Target: Apea-like HEPN domain-containing protein from Alphaproteobacteria, possibly a single domain of it.

Target sequence: MGKTPYDDRDDLEKLRSQWKKIDGILERRKEWSAAIVRAATAAEIAANIAIRKRFESESKFSSEFVDSLLRWANGIDGKFGRLIIPAERDEVRKKALGKLKKRSERLNKKRNAIVHQGAFASKREMRELVNLSREIVNELVIPWEPEFVLGGEKLTSSKVPKAKKVLKATNAKGRKKKS

Starting minibinder sequence: MSMKDKIDDIIDEEGEKAADDSSKKSPKDLGWSKDDWEELVEIIKDYLSSHGFDKEELKELLKDFENMSDWYKVIMIIIVVFIRRENRRRRRRR

Structure prediction before any mutation:
Amino acid sequence: MGKTPYDDRDDLEKLRSQWKKIDGILERRKEWSAAIVRAATAAEIAANIAIRKRFESESKFSSEFVDSLLRWANGIDGKFGRLIIPAERDEVRKKALGKLKKRSERLNKKRNAIVHQGAFASKREMRELVNLSREIVNELVIPWEPEFVLGGEKLTSSKVPKAKKVLKATNAKGRKKKS
Amino acid sequence: MSMKDKIDDIIDEEGEKAADDSSKKSPKDLGWSKDDWEELVEIIKDYLSSHGFDKEELKELLKDFENMSDWYKVIMIIIVVFIRRENRRRRRRR
Repeated sequence: MGKTPYDDRDDLEKLRSQWKKIDGILERRKEWSAAIVRAATAAEIAANIAIRKRFESESKFSSEFVDSLLRWANGIDGKFGRLIIPAERDEVRKKALGKLKKRSERLNKKRNAIVHQGAFASKREMRELVNLSREIVNELVIPWEPEFVLGGEKLTSSKVPKAKKVLKATNAKGRKKKS
Repeated sequence: MSMKDKIDDIIDEEGEKAADDSSKKSPKDLGWSKDDWEELVEIIKDYLSSHGFDKEELKELLKDFENMSDWYKVIMIIIVVFIRRENRRRRRRR
């Protein structure tokens, strides 16, 4: 039942798949509601990853039990309030997660309105909620996967000044290794 | 004195402590409703029913309660509450 430790690679692939689909939608006007729904899904996948990683590192209970806890802590709000925030030991991070939870209620509420009432979303609202989801994903996954990057920022150095400085400037035209 | 009595004493002590700390670490402070709490107890009850109730494992876990992580503490509190609830039911039936 718990012989194999939780391998988050599958869930990381699901998370990347959601974001790839979000990126493909951002340029299409009539699919902004779909982007929000996918952003909400991505945030929940990230919450599940964070919970499973912490529970595995701190307990001997089975993955079946963790699955039951995840069902009990339903939705992103439930996962924040019942599992993620109470488990956080760092008071600065705990306060930041509390603020993030309150902001995530907007994402969850809009997702529900889209799914259950057919609500529309503006481009501005979609951008705000996708960015919020990106923040949630990064906050929840990076402690367990420090090299995880969402949204392809690693493929372009123009918007990540610190990473660009760490990689050092190169002027080779593909003949030399870049990093 | 039985293990059950020792567990009940621990539960009663933690219950009084929880009443004093309800503004800090109680389920209500964390935004957990009574229904949320009861659902979690049922999840733990179902898990224990499926995997058996290992008396020696529980005793060992309770010895280290104060050194547990917050996750483990939350789970152990719920297990303890479940045991207390079952003990109270049995005492009433006689």

All structures and binding effects described here were inferred by computation, and none was measured.

Round 1 changed the binder from Y to F at position 47 and from Y to L at position 72, and the pair was expected to enhance affinity. On the second helix, F47 kept the old contact with target F65 and traded F61 for E64. On the fourth helix, Y72 had rested against target S59 and F61, whereas L72 reached F55, E58 and F61. Binder L61 and M76 also settled against target F61, and binder W32 gained a hydrogen bond to the backbone of target R82. Both mutations removed a hydroxyl, which may have suited this phenylalanine-rich surface, though their effects could not be separated. The variant became the working design.

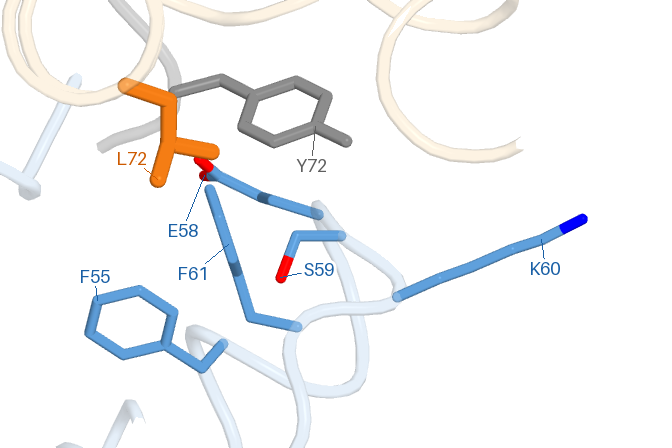
Y to L at position 72 beside target F55, E58, S59, K60 and F61, with the old side chain in gray, the new one in orange and target residues in blue. Dashes in these pictures mark polar contacts in a single prediction; the text follows the consensus of the predictions, so the two can differ.

Round 2 introduced L to F at position 30 and K to E at position 63. The calculation strongly favored the result. Loop residue L30 had lain against target P86, while F30 only grazed G81 and P86. Position 63, on the third helix, had no lasting target contact with either side chain. These contacts did not explain so large a gain, although the charge reversal might have acted at a distance. Both mutations were carried forward.

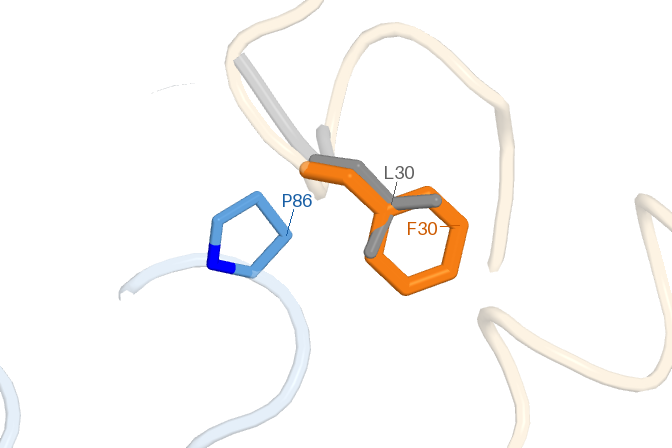
L to F at binder position 30, near target P86.

In round 3, S to N at position 69, W to V at position 71 and L to R at position 72 gave what was expected to be a much weaker binder. No reliable bound arrangement emerged. In the working design, loop residue S69 had hydrogen-bonded to target E58, W71 had covered target F55, L83 and A87, and L72 had met target F55, E58 and F61. A small valine and a charged arginine plausibly made a poor match for this largely nonpolar patch, but no single mutation could be blamed. The variant was dropped.

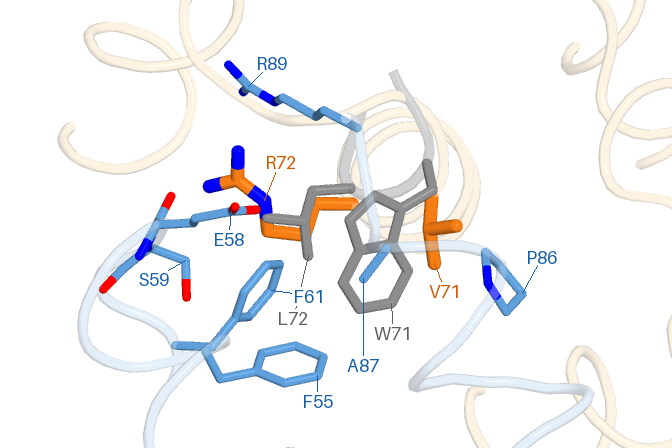
L to R at position 72 and W to V at position 71, overlaid on the earlier pose near target F55, E58, S59, F61, P86, A87 and R89.

Round 4 paired E to L at position 39 with D to S at position 64, and was heavily disfavored by the calculation. The variant could not be placed on the target with confidence. Binder E39, on the second helix, had formed a salt bridge with target R82, which leucine could not replace. Binder D64 had only brushed target E58, S59 and K60. Removing acids near the target's basic side chains may have been the cost, and neither mutation was kept.

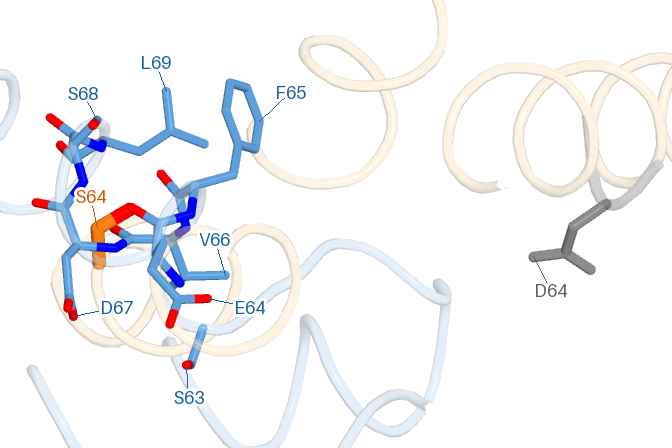
D to S at position 64, overlaid on the earlier pose, with target S63, E64, F65, V66, D67, S68 and L69.

Round 5 made a single mutation, I to L at position 79, which was expected to reduce affinity sharply. From the fourth helix, I79 had pressed against target F61 and F65, and with leucine the binding mode became uncertain. The two side chains share a size and a nonpolar character but branch at different carbons, suggesting that shape mattered beside these rings. The working design retained I79.

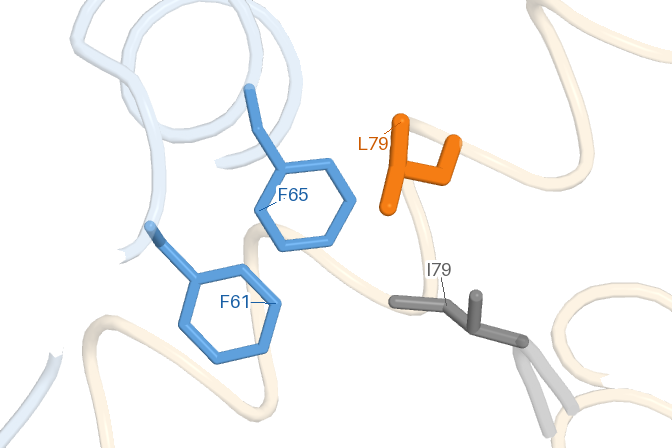
I to L at position 79, overlaid on the earlier pose beside target F61 and F65.

Round 6 combined F to A at position 30, L to Q at position 40 and S to A at position 69. Predicted affinity fell steeply, and no dependable complex was obtained. Binder L40 had lain against target W72 from the second helix, so glutamine would have brought a polar amide to an aromatic face. The alanines removed the hydroxyl through which binder S69 had bonded to target E58 and the ring with which binder F30 had skimmed target G81 and P86. Any of these could have contributed, and all were discarded.

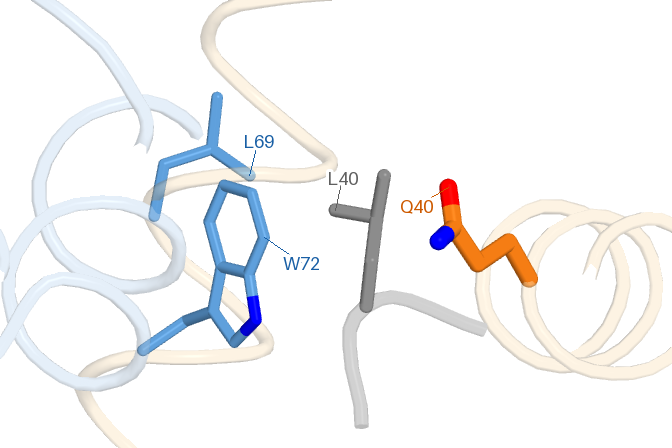
L to Q at position 40, overlaid on the earlier pose near target L69 and W72.

Round 7 tried I to M at position 43 and L to R at position 61, a combination expected to be a far weaker binder. Binder I43, on the second helix, had touched target S68 and W72, whereas M43 touched S68 and L69. On the third helix, R61 preserved the leucine's contacts with target K60 and F61 and added a hydrogen bond to the K60 backbone. Binder F30 moved against target P86 and the backbone of binder N67 bonded to target R89, but binder F53 lost target F61 and F65, and binder I79 lost F65. The new contacts apparently did not make up for looser packing around the aromatic residues, and the working design stood.

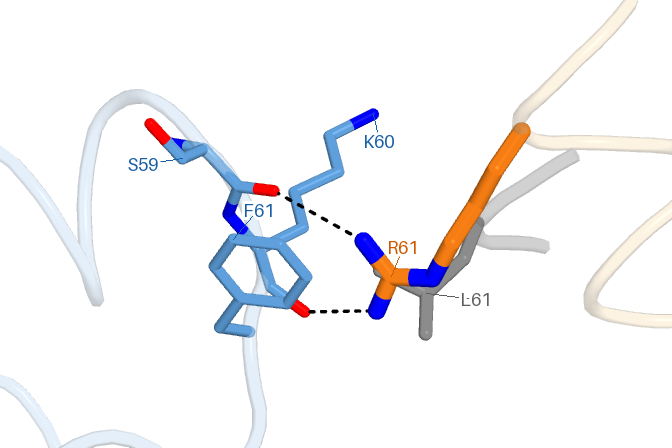
L to R at binder position 61, beside target S59, K60 and F61.

In round 8, the mutations were W to Y at position 32 and F to Q at position 53, and the calculation disfavored them. Both sat in binder loops. Y32 kept the tryptophan's contact with target W72 and its hydrogen bond to the R82 backbone, while also resting on R82 and P86. Binder E39 gained a hydrogen bond to target W72 as binder D36 lost one, and binder H51 bonded to target E64. Q53, however, held none of the phenylalanine's contacts with target F61 and F65, and binder I79 again lost F65. That exposure of nonpolar surface seemed the likelier cause. The pair was set aside.

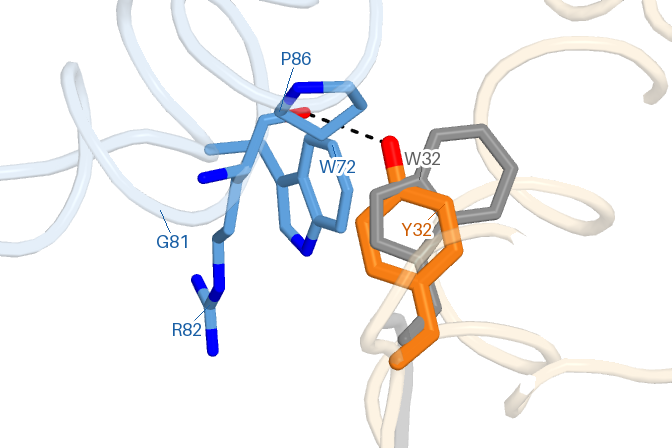
W to Y at binder position 32, with target W72, G81, R82 and P86.

Round 9 brought H to G at position 51 and F to H at position 53, which were expected to reduce affinity greatly. Binder H51, on the second helix, had leaned on target E64, and neither G51 nor H53 kept a stable target contact. Binder I79 lost target F65 once more, despite small gains elsewhere around target R54, F61 and P86. Histidine was probably too polar to stand in for phenylalanine, and glycine may also have loosened the helix. The working design was unchanged.

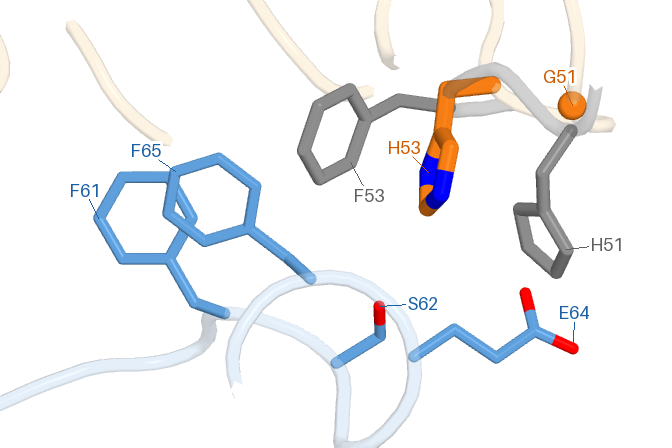
F to H at position 53 and H to G at position 51, near target F61, S62, E64 and F65.

Round 10 made E to P at position 39, I to M at position 44 and I to V at position 75. The calculation came out strongly against this set and gave no trustworthy placement. Proline removed the acid that had paired with target R82 and could have distorted the second helix. Binder I44 and I75 had both rested on target F65, so a more flexible methionine and a shorter valine may have disturbed that fit. The causes remained entangled, and the set was rejected.

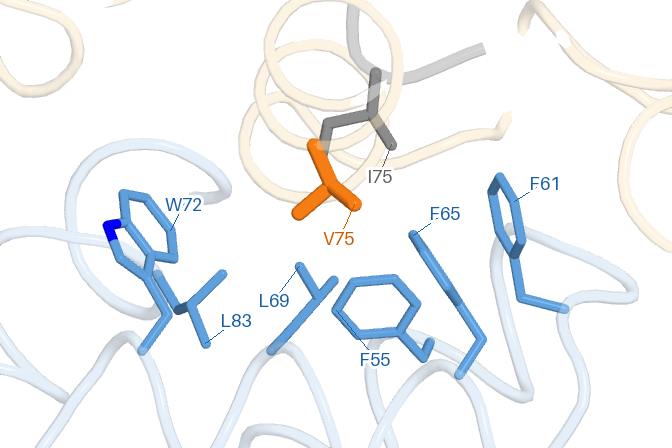
I to V at position 75, overlaid on the earlier pose with target F55, F61, F65, L69, W72 and L83.

Round 11 changed only K to D at position 4, and the variant was expected to be a stronger binder. This position, on the first helix, made no persistent target contact before or after. The only addition was binder E57 meeting target K3, so local packing offered little explanation. As in round 2, an acid had replaced a lysine outside the interface, hinting at an effect of overall charge. D4 joined the working design.

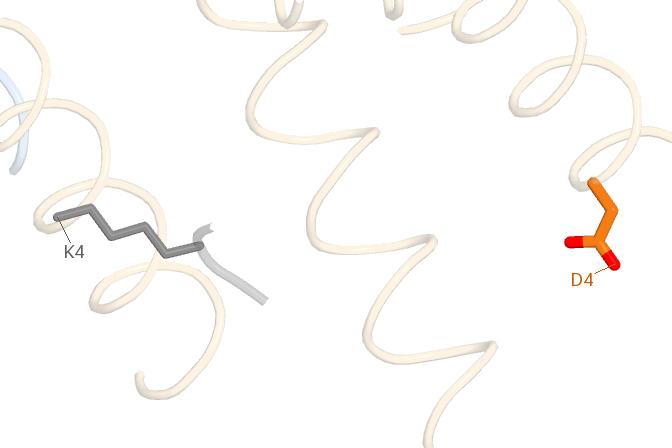
K to D at position 4, with the old binder overlaid on the new pose and no target residue near enough to draw.

Round 12 tested F to E at position 53, W to L at position 71 and I to L at position 79. Together they were expected to reduce affinity. Binder L71 still reached target F55, L83, P86 and A87, as the tryptophan had. E53 let go of target F61 and F65, and L79 kept only F61, although binder I43 picked up F65. Binder E39 also lost its salt bridge to target R82, and binder W32 its hydrogen bond to that residue's backbone. Unlike in round 5, a complex could be modelled with L79, but poorer coverage of the two phenylalanines may again have hurt. Nothing was retained.

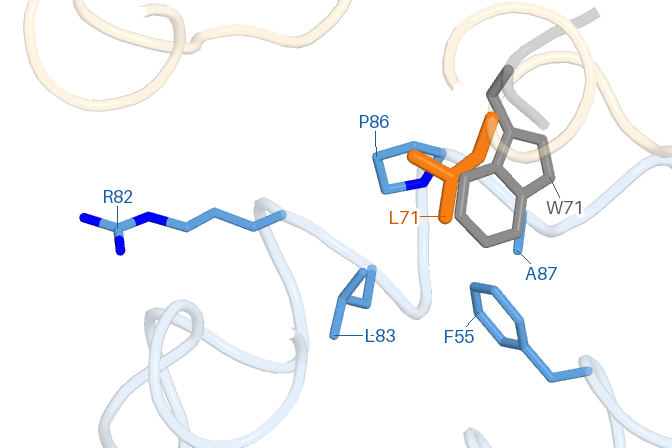
W to L at binder position 71, among target F55, R82, L83, P86 and A87.

Round 13 took W to L at position 71 by itself, and predicted affinity was essentially unchanged. Binder L71 held target L83, P86 and A87 but not F55. Elsewhere, hydrogen bonds formed from binder E39 to target W72 and from the binder N67 backbone to target R89, while binder D36, H51 and M68 gave up contacts with target W72, E64 and F61, respectively. Leucine therefore seemed adequate for this nonpolar patch, pointing to positions 53 and 79 as the source of the loss in round 12. With no gain, the working design kept W71.

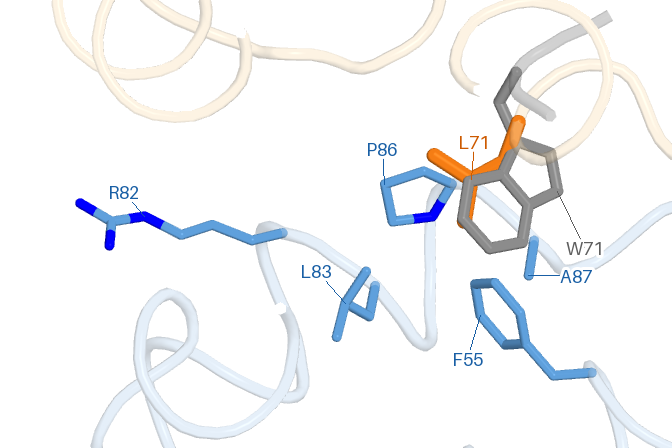
W to L at position 71 as a lone mutation, with target F55, R82, L83, P86 and A87.

Round 14 combined W to Y at position 32, N to S at position 67 and I to L at position 75, and was favored by the calculation. As in round 8, binder Y32 spread over target W72, R82 and P86 and kept the bond to the R82 backbone, while binder E39 took over from D36 in hydrogen-bonding to target W72. On the third helix, N67 had lacked a regular partner, but S67 bonded through its backbone to target R89, which binder S69 now also touched. Binder L75 faced target F55 where I75 had faced F65. The wider reach around target P86 and R89 may have helped, this time with binder F53 intact, but no mutation was isolated. All three entered the working design.

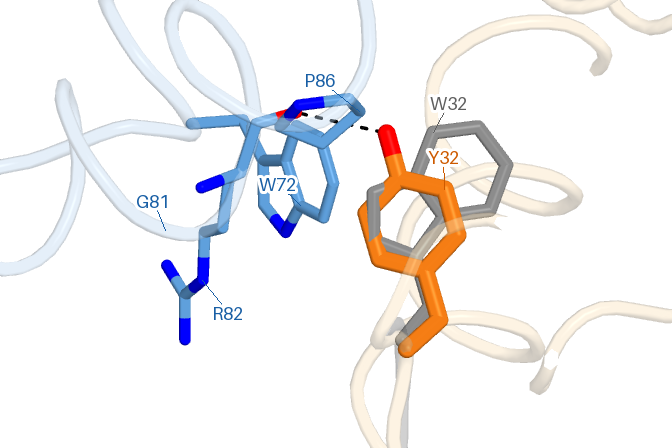
W to Y at position 32 of the binder, beside target W72, G81, R82 and P86.

Round 15 paired I to T at position 43 with I to L at position 79. A much weaker binder was expected, with no well-defined position on the target. Binder I43 had lain against target S68 and W72, where threonine would offer less nonpolar surface. Binder I79 had contacted target F61 and F65, and because leucine there had been strongly disfavored on its own, the threonine's share was unclear. Both isoleucines stayed.

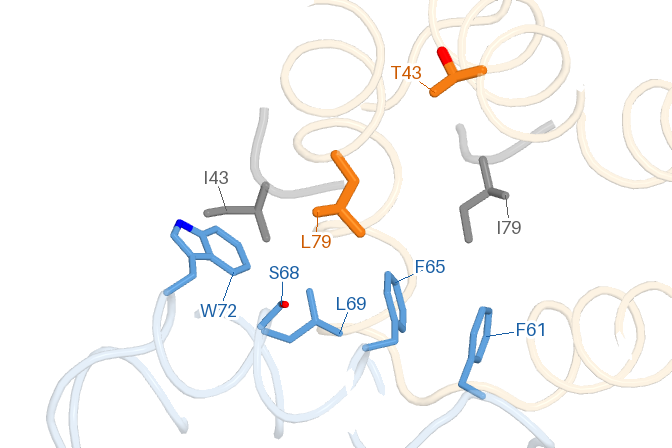
I to L at position 79 and I to T at position 43, overlaid on the earlier pose with target F61, F65, S68, L69 and W72.

In round 16, H to N at position 51 and I to W at position 79 lowered the predicted affinity. Binder N51 no longer met target E64. W79 still touched target F61 and F65, but binder F53 lost both, and binder E60 lost target K60. The bulky indole may have crowded F53 out, although the mutation at nearby position 51 could also have shifted that loop. The variant was not adopted.

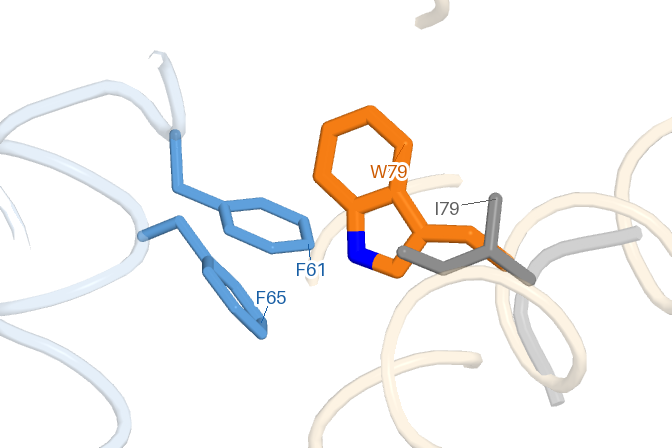
I to W at binder position 79, beside target F61 and F65.

The working design from round 14 was the best overall. It was expected to be a far stronger binder than the start, and its interface was modelled with confidence. It carried K to D at position 4, L to F at 30, W to Y at 32, Y to F at 47, K to E at 63, N to S at 67, Y to L at 72 and I to L at 75.

Final sequence: MSMDDKIDDIIDEEGEKAADDSSKKSPKDFGYSKDDWEELVEIIKDFLSSHGFDKEELKELLEDFESMSDWLKVLMIIIVVFIRRENRRRRRRR

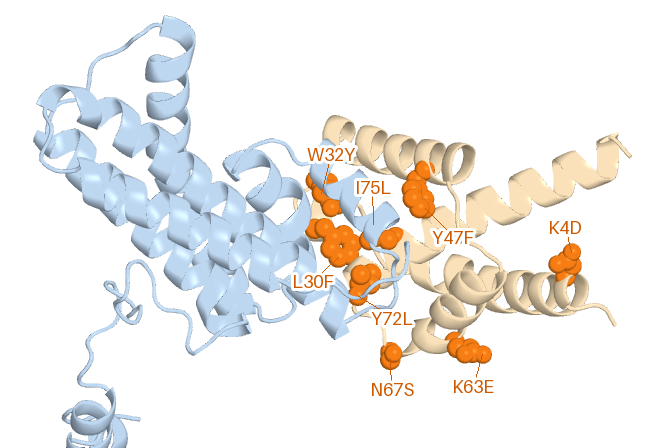
The whole final complex, with the target in pale blue, the binder in pale orange and side chains that differ from the start as orange spheres.

The predictions favored a closely fitted nonpolar cover for target F61 and F65, supplied by binder I44, F47, F53, L61, L72, M76 and I79. Position 79 had the most direct evidence, since leucine alone was strongly disfavored in place of isoleucine. Every variant with a polar or charged residue at position 53 was also disfavored, though each carried other mutations. Binder W71, L72 and L75 covered target F55, and position 71, which also faced target L83, P86 and A87, accepted leucine about as well as tryptophan.

Around target W72 and R82, the favored designs had an aromatic residue at binder position 32, nonpolar L40 and I43, and acids at 36 and 39 to pair with the arginine. At the edges of the final interface, binder H51 met target E64, binder D64 paired with target K60, and binder S67 and S69 reached target R89. Acids in place of lysine were favored outside the interface, by itself at position 4 and alongside another mutation at 63. The calculations argued against combinations that removed the acid at 39, put polar or charged side chains into the nonpolar contacts, or gained a hydrogen bond at the expense of packing against target F61 and F65.